# Mutating a minibinder against an Acinetobacter type IV pilin

Target, a type IV pilin protein from an unclassified Acinetobacter: MKKSQLRAAQNDLVALSLVFENYYQRNLSYPNVDYADTNALIASTAFPQWSPSKKEIFEFSSAKVNAGKGYELLATAKSSSNLNGCILKITNTNTRTATTSCEGKTSW

Starting binder, 75 residues: SQDENLLRALREVFPETESPRVFVILAKIAKRMNFSSSLLRRIRRVIEEELRRLERRQGTEDEEVFRELEEIFSQ

The two are predicted to dock like this:
Amino acid sequence: MKKSQLRAAQNDLVALSLVFENYYQRNLSYPNVDYADTNALIASTAFPQWSPSKKEIFEFSSAKVNAGKGYELLATAKSSSNLNGCILKITNTNTRTATTSCEGKTSW
Amino acid sequence: SQDENLLRALREVFPETESPRVFVILAKIAKRMNFSSSLLRRIRRVIEEELRRLERRQGTEDEEVFRELEEIFSQ
């Protein structure tokens, strides 16, 4: 159960990172705005084909880096889940980290 | 405990970030989790401590981020 939820969130983050890379190819910048939650990401016209596989487990967000020269994408487990405290991250340099509550791994 | 898991996660994420915006984003998410006032004060303290560490590492001061954090935690 936890492994499949983690794998789904990791896949959703990778898909989101590819959408951000496609945005860069079109605009010569990553988005120079934050998207604070999943609904903001889904509602954005900049990412028309991205949605997470399971909204009830993880909240997705993005933070701009250096005025659109980079990004950090997060999947934060909701407090009601059995993965509370798990935060998955991927960056524009393909750094992939996880907190201890993501089943003890610190990267993915 | 569940409270300690989140606080530990924040202390694990923040040293790895280059973006002060991550602090605002995680504060907003924490507010939506309907935590007790005492837990939110602890979360706020961790966020502010780690943001100051980031500012020292980068040689920056970002009063806008602190203002946004004040707005988030004041309700």

The site spans several target strands and nearby loops. Binder helix 1 lies against target I87 and T99, the following loop meets target E72 and K64, and helix 2 crosses target L74 and A63, also reaching D34, D37 and S79. All structures and binding outcomes here are computed, not measured.

## Mutant 1

Problem: What happens to binding with E to F at position 12 and S to G at position 19?

Solution: Binding probably deteriorates. Binder E12 hydrogen-bonds to target T100, and binder S19 to the backbone of target K64. Neither replacement offers a hydrogen-bonding side chain, a plausible cause, though the mutant cannot be placed reliably.

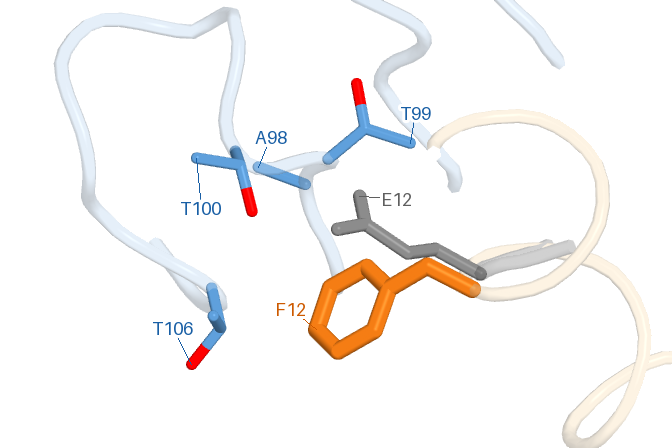
E to F at position 12, overlaid on the earlier pose near target T99 and T100, with the old side chain gray, the new orange and target residues blue. Each close-up shows one of several predicted models, with close polar atoms joined by dashes; some don't hold up in repeat predictions, and the text doesn't count them.

## Mutant 2

Problem: How is binding expected to change with Q to N at position 2, E to Q at 12, L to M at 26 and M to E at 33?

Solution: It is likely impaired relative to the start. The original residues contact target N84, T100, L74 and S79, respectively. With mutations so scattered and no dependable structure, none can be singled out.

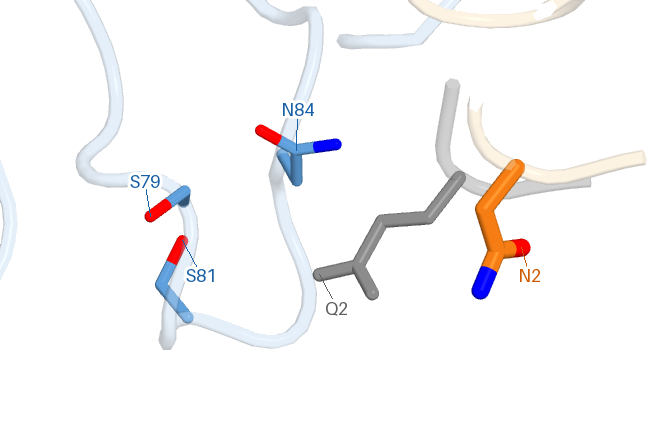
Q to N at position 2, overlaid near target S79 and N84.

## Mutant 3

Problem: Is it deleterious to combine Q to N at position 2, A to R at 9, E to Y at 12 and F to T at 35?

Solution: Yes, it is predicted to be strongly deleterious. Binder A9 nestles against target G85, I87 and T99, where arginine may not fit, and tyrosine may not reproduce the glutamate's bonds to target T100. The new pose is uncertain.

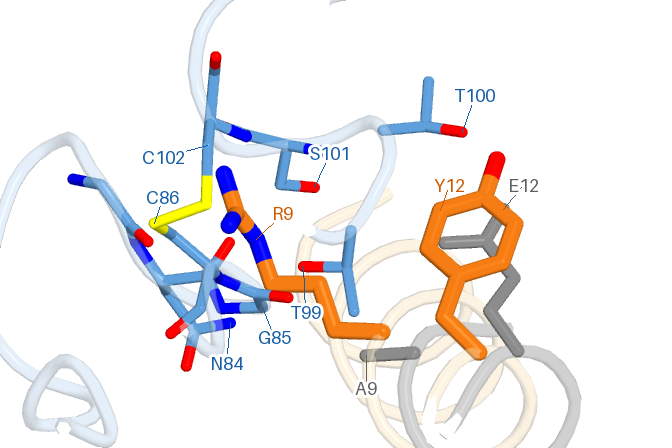
A to R at position 9 and E to Y at 12, overlaid near target G85, T99 and T100.

## Mutant 4

Problem: What is the net effect of E to T at position 18 and M to E at 33?

Solution: A large predicted gain makes this the best design so far. Binder E18 bonds through its backbone to target E72, whereas binder T18 hydrogen-bonds to target K89, which loses its bond to binder E16. Binder M33 only rests against target K78 and S79, whereas glutamate hydrogen-bonds to that serine's backbone and side chain. These bonds may help, as may removing a negative charge near target E72.

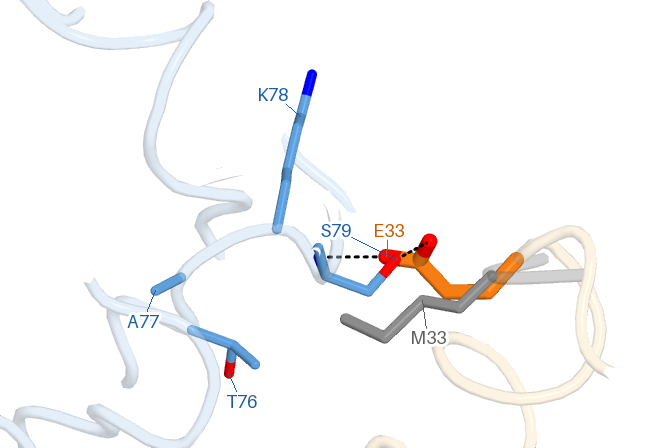
M to E at position 33, beside target K78 and S79.

## Mutant 5

Problem: What happens to binding with R to K at position 8 and V to M at 13?

Solution: It probably deteriorates sharply. Binder R8 grazes target S101, while lysine hydrogen-bonds to target T100. Methionine, like valine, touches target I87. Elsewhere, binder A9 loses target I87 and binder E33 loses its bond to the target S79 backbone, suggesting a shifted fit.

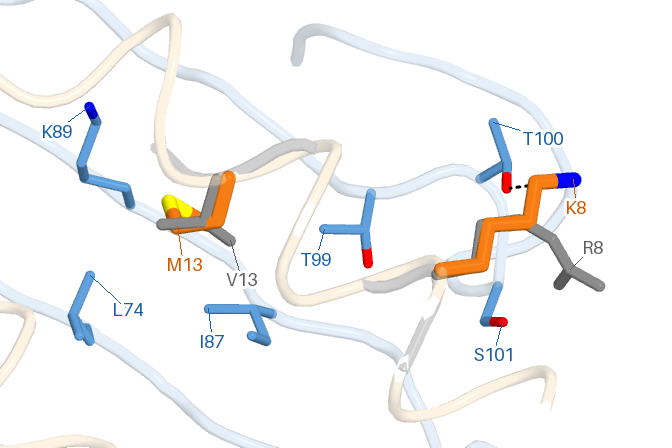
R to K at position 8 and V to M at 13, beside target I87 and T100.

## Mutant 6

Problem: What outcome is expected from E to S at position 12 and V to Q at 13?

Solution: Binding is likely much impaired relative to the best design so far, and no clear pose emerges. Serine may be too short to reach target T100 as glutamate does, and polar glutamine may suit target I87 less than valine.

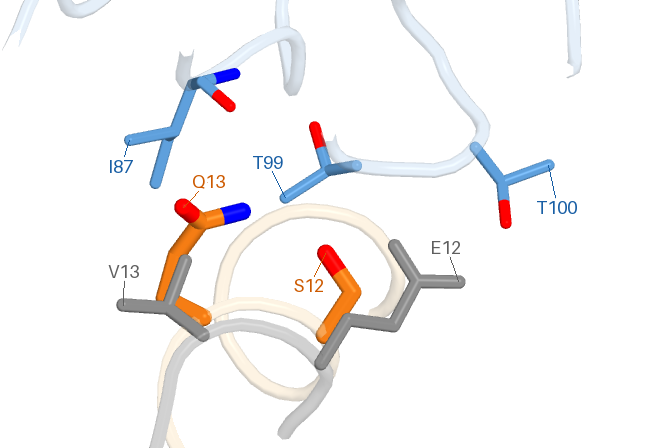
E to S at position 12 and V to Q at 13, overlaid near target I87, T99 and T100.

## Mutant 7

Problem: Is it deleterious to combine R to A at position 8, A to V at 9, I to L at 25 and R to Q at 32?

Solution: Yes, the predicted harm is large. Neutral glutamine cannot keep binder R32's salt bridge to target D37. Valine may crowd target G85, and leucine may fit target D34 and A63 differently, but the mutant's placement is unresolved.

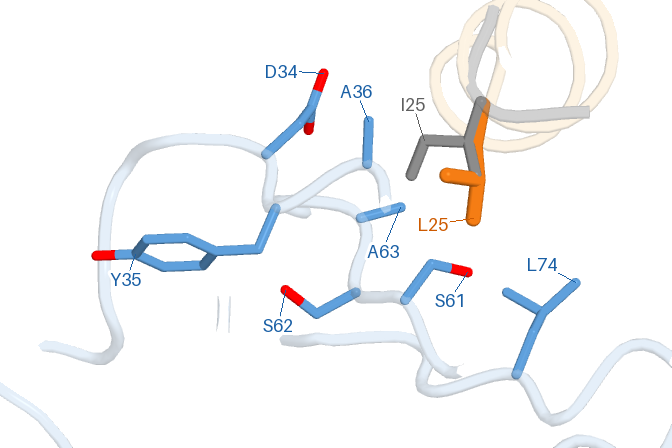
I to L at position 25, overlaid near target D34, A36 and A63.

## Mutant 8

Problem: What is the net effect of Q to P at position 2, N to A at 5, A to G at 9 and E to I at 16?

Solution: A large gain is predicted, and all four mutations carry forward. Binder E16 has no stable contact, whereas isoleucine lies against target K89 and T97 and bonds to that lysine through its backbone. Binder P2 keeps the backbone bond to target N84, position 5 stays peripheral, and G9 touches more lightly than alanine. Binder T18 gains a bond to target E72 and binder I25 reaches target A36, while binder I29 leaves target T76. The new nonpolar packing at 16 plausibly helps, but is not tested alone.

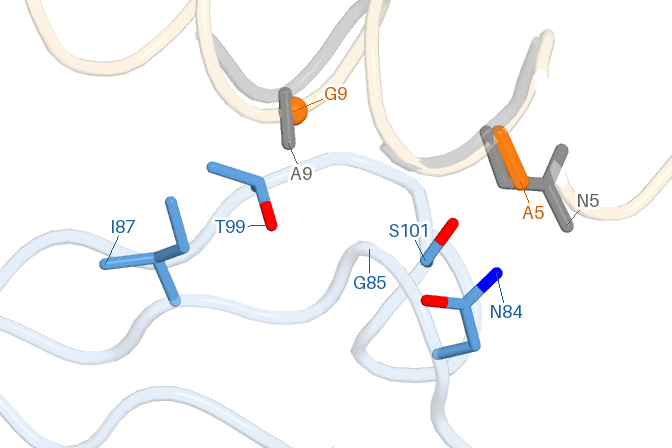
A to G at position 9 and N to A at 5, beside target N84, G85 and I87.

## Mutant 9

Problem: What happens to binding with E to Y at position 12 and R to K at 21?

Solution: It probably deteriorates greatly, leaving no trustworthy pose. Tyrosine may forfeit the hydrogen bonding to target T100. Lysine keeps binder R21's charge but may not match its salt bridge to target D34.

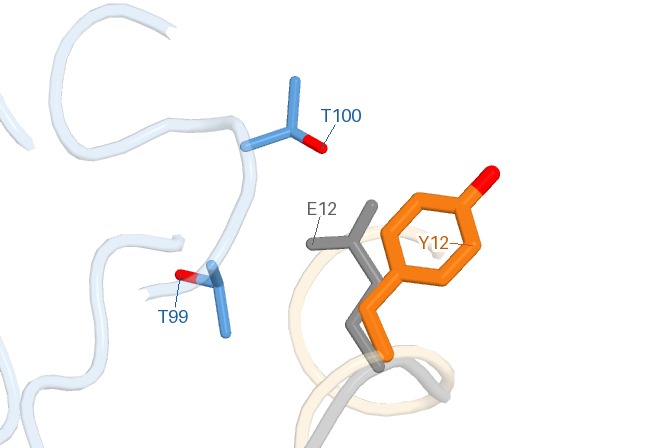
E to Y at position 12, overlaid near target T99 and T100.

## Mutant 10

Problem: What outcome is expected from F to L at position 35, S to P at 36, R to A at 53 and L to F at 54?

Solution: Binding is likely improved, and this becomes the best design so far. Binder L35 touches target S79 less than phenylalanine does, and the other three positions make no lasting contact. Binder E33 gains packing against target K78, while binder S19 and V22 lose contacts with target E72. The contacts do not clearly explain the gain.

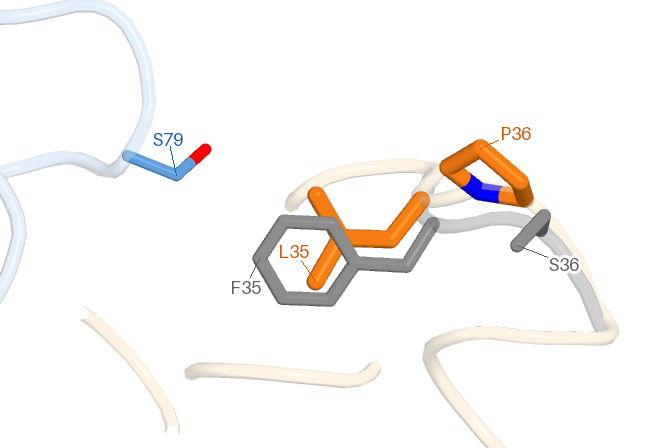
F to L at position 35 and S to P at 36, with target S79.

## Mutant 11

Problem: Is it deleterious to combine L to N at position 6, R to Y at 21, I to Y at 25 and I to S at 29?

Solution: Yes, severely so in the prediction. Tyrosine cannot retain binder R21's salt bridge to target D34, and replacing the isoleucines may spoil packing against target A36, A63 and E59. No reliable structure is available to check this.

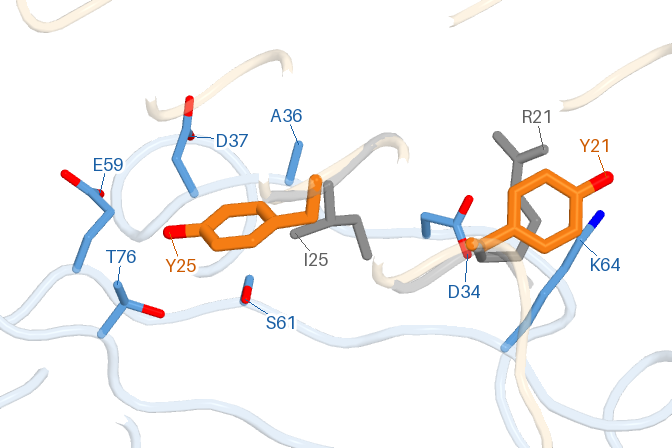
R to Y at position 21 and I to Y at 25, overlaid near target D34, A36 and K64.

## Mutant 12

Problem: What is the net effect of L to N at position 6, G to I at 9, T to K at 17 and R to H at 32?

Solution: A large loss is computed, with the pose in doubt. Binder T17's hydrogen bond to target E72 and binder R32's salt bridge to target D37 are both at risk, and isoleucine may be too bulky beside target G85.

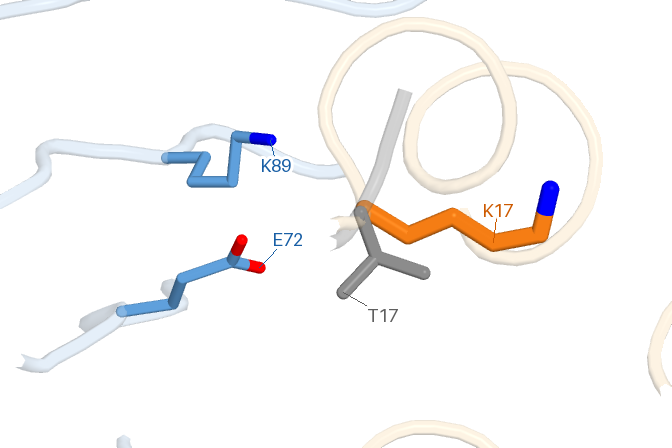
T to K at position 17, overlaid near target E72 and K89.

## Mutant 13

Problem: What happens to binding with I to V at position 16, T to N at 17, R to Q at 21 and E to L at 33?

Solution: It probably falls steeply. The original residues engage target K89, E72, D34 and S79, respectively. The new arrangement is unclear, but glutamine cannot form the salt bridge and leucine's side chain cannot hydrogen-bond, which may account for the loss.

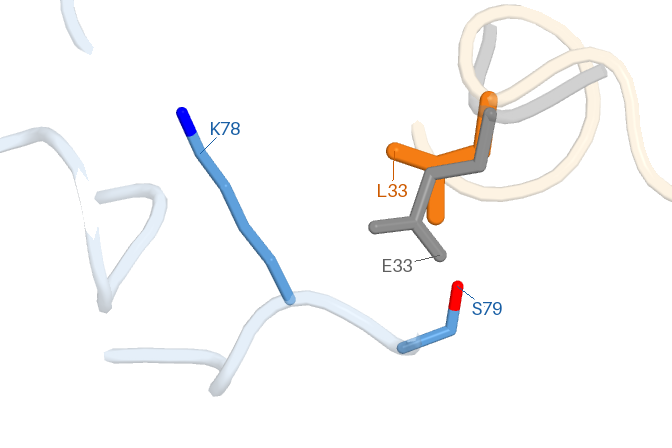
E to L at position 33, overlaid near target K78 and S79.

## Mutant 14

Problem: What outcome is expected from P to I at position 2, A to L at 5, S to D at 19 and I to F at 29?

Solution: Binding is likely far weaker. Binder I2 keeps the backbone bond to target N84, which binder L5 now leans on. Binder F29 extends from target E59 to T76 and K78, though binder I25 loses target A36. Aspartate trades serine's bond to the target K64 backbone for contact with target V65. That trade, plus negative charge near target E72, may outweigh the added packing.

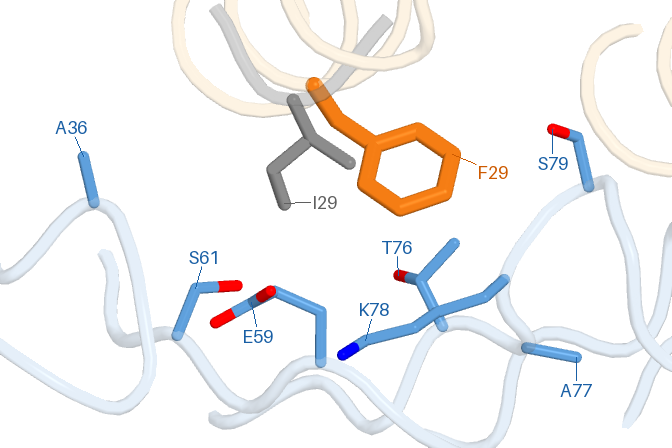
I to F at position 29, beside target E59, T76 and K78.

## Mutant 15

Problem: Is it deleterious to combine A to N at position 5, L to Y at 10, S to W at 19 and R to N at 32?

Solution: Yes, binding is expected to suffer badly, and no convincing pose appears. Binder A5 and L10 only skim the target, so the likelier costs are serine's bond to target K64 and arginine's salt bridge to target D37.

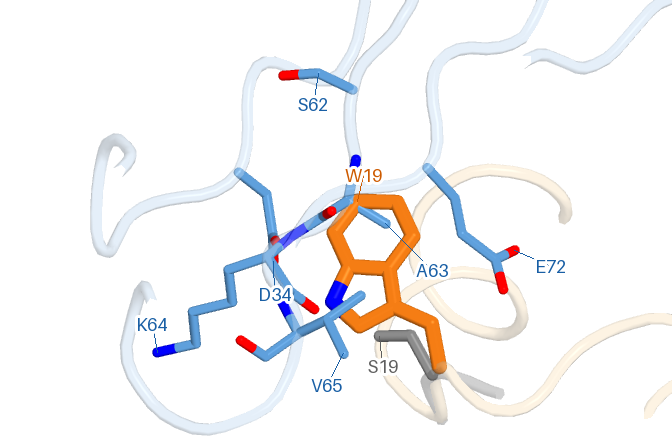
S to W at position 19, overlaid near target K64, V65 and E72.

## Mutant 16

Problem: What is the net effect of L to F at position 10, V to N at 13, T to R at 18 and V to A at 22?

Solution: A large loss is predicted. Binder position 10 still only brushes target I87. Binder N13 adds a hydrogen bond to target K89, and binder R18 swaps a side-chain bond to target E72 for one to target N92. Alanine gives up binder V22's packing against target L74. The new polar contacts may not repay the lost nonpolar surface.

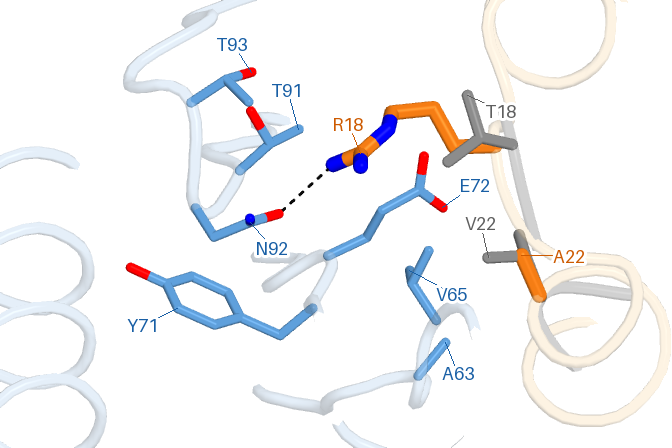
T to R at position 18 and V to A at 22, beside target A63, E72 and N92.

## Mutant 17

Problem: What happens to binding with V to M at position 13 and T to V at 60?

Solution: It probably stays level, and neither mutation is kept. Methionine spreads from target I87 to L74, K89 and T99 without evident benefit, while binder loop position 60 stays out of the interface. Methionine therefore seems tolerated, hinting that mutant 5's loss reflects its lysine or its different background.

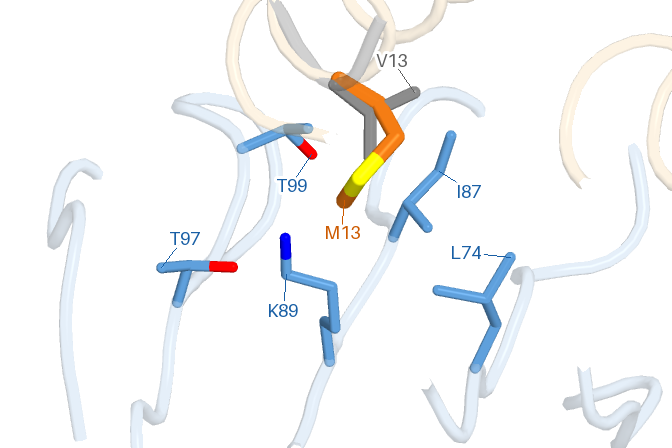
V to M at position 13, beside target L74, I87, K89 and T99.

## What this target wants

The best design overall is mutant 10, which includes the mutations of mutants 4 and 8 and is predicted to bind far better than the start.

Final binder: SPDEALLRGLREVFPITTSPRVFVILAKIAKRENLPSSLLRRIRRVIEEELRAFERRQGTEDEEVFRELEEIFSQ

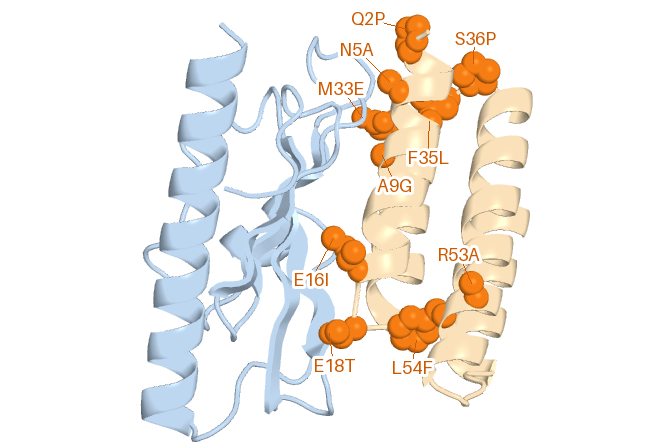
The final complex, with the target pale blue, the binder pale orange and side chains that differ from the start as orange spheres.

The predictions favor a nonpolar center: binder V13 on target I87, binder I16 on target K89 and T97, binder V22 and L26 on target L74, and binder I25 and I29 on target A63 and E59, respectively.

Around it, they favor glutamates at binder positions 12 and 33 to hydrogen-bond with target T100 and S79, and arginines at 21 and 32 to pair with target D34 and D37. Small hydroxyl side chains at binder positions 17 to 19 suit target E72 and the K64 backbone.

They disfavor mutants that put bulk at position 9, make position 13 polar, or replace E12 or either salt-bridging arginine. Because every mutant combines several mutations, these single-position preferences remain inferences.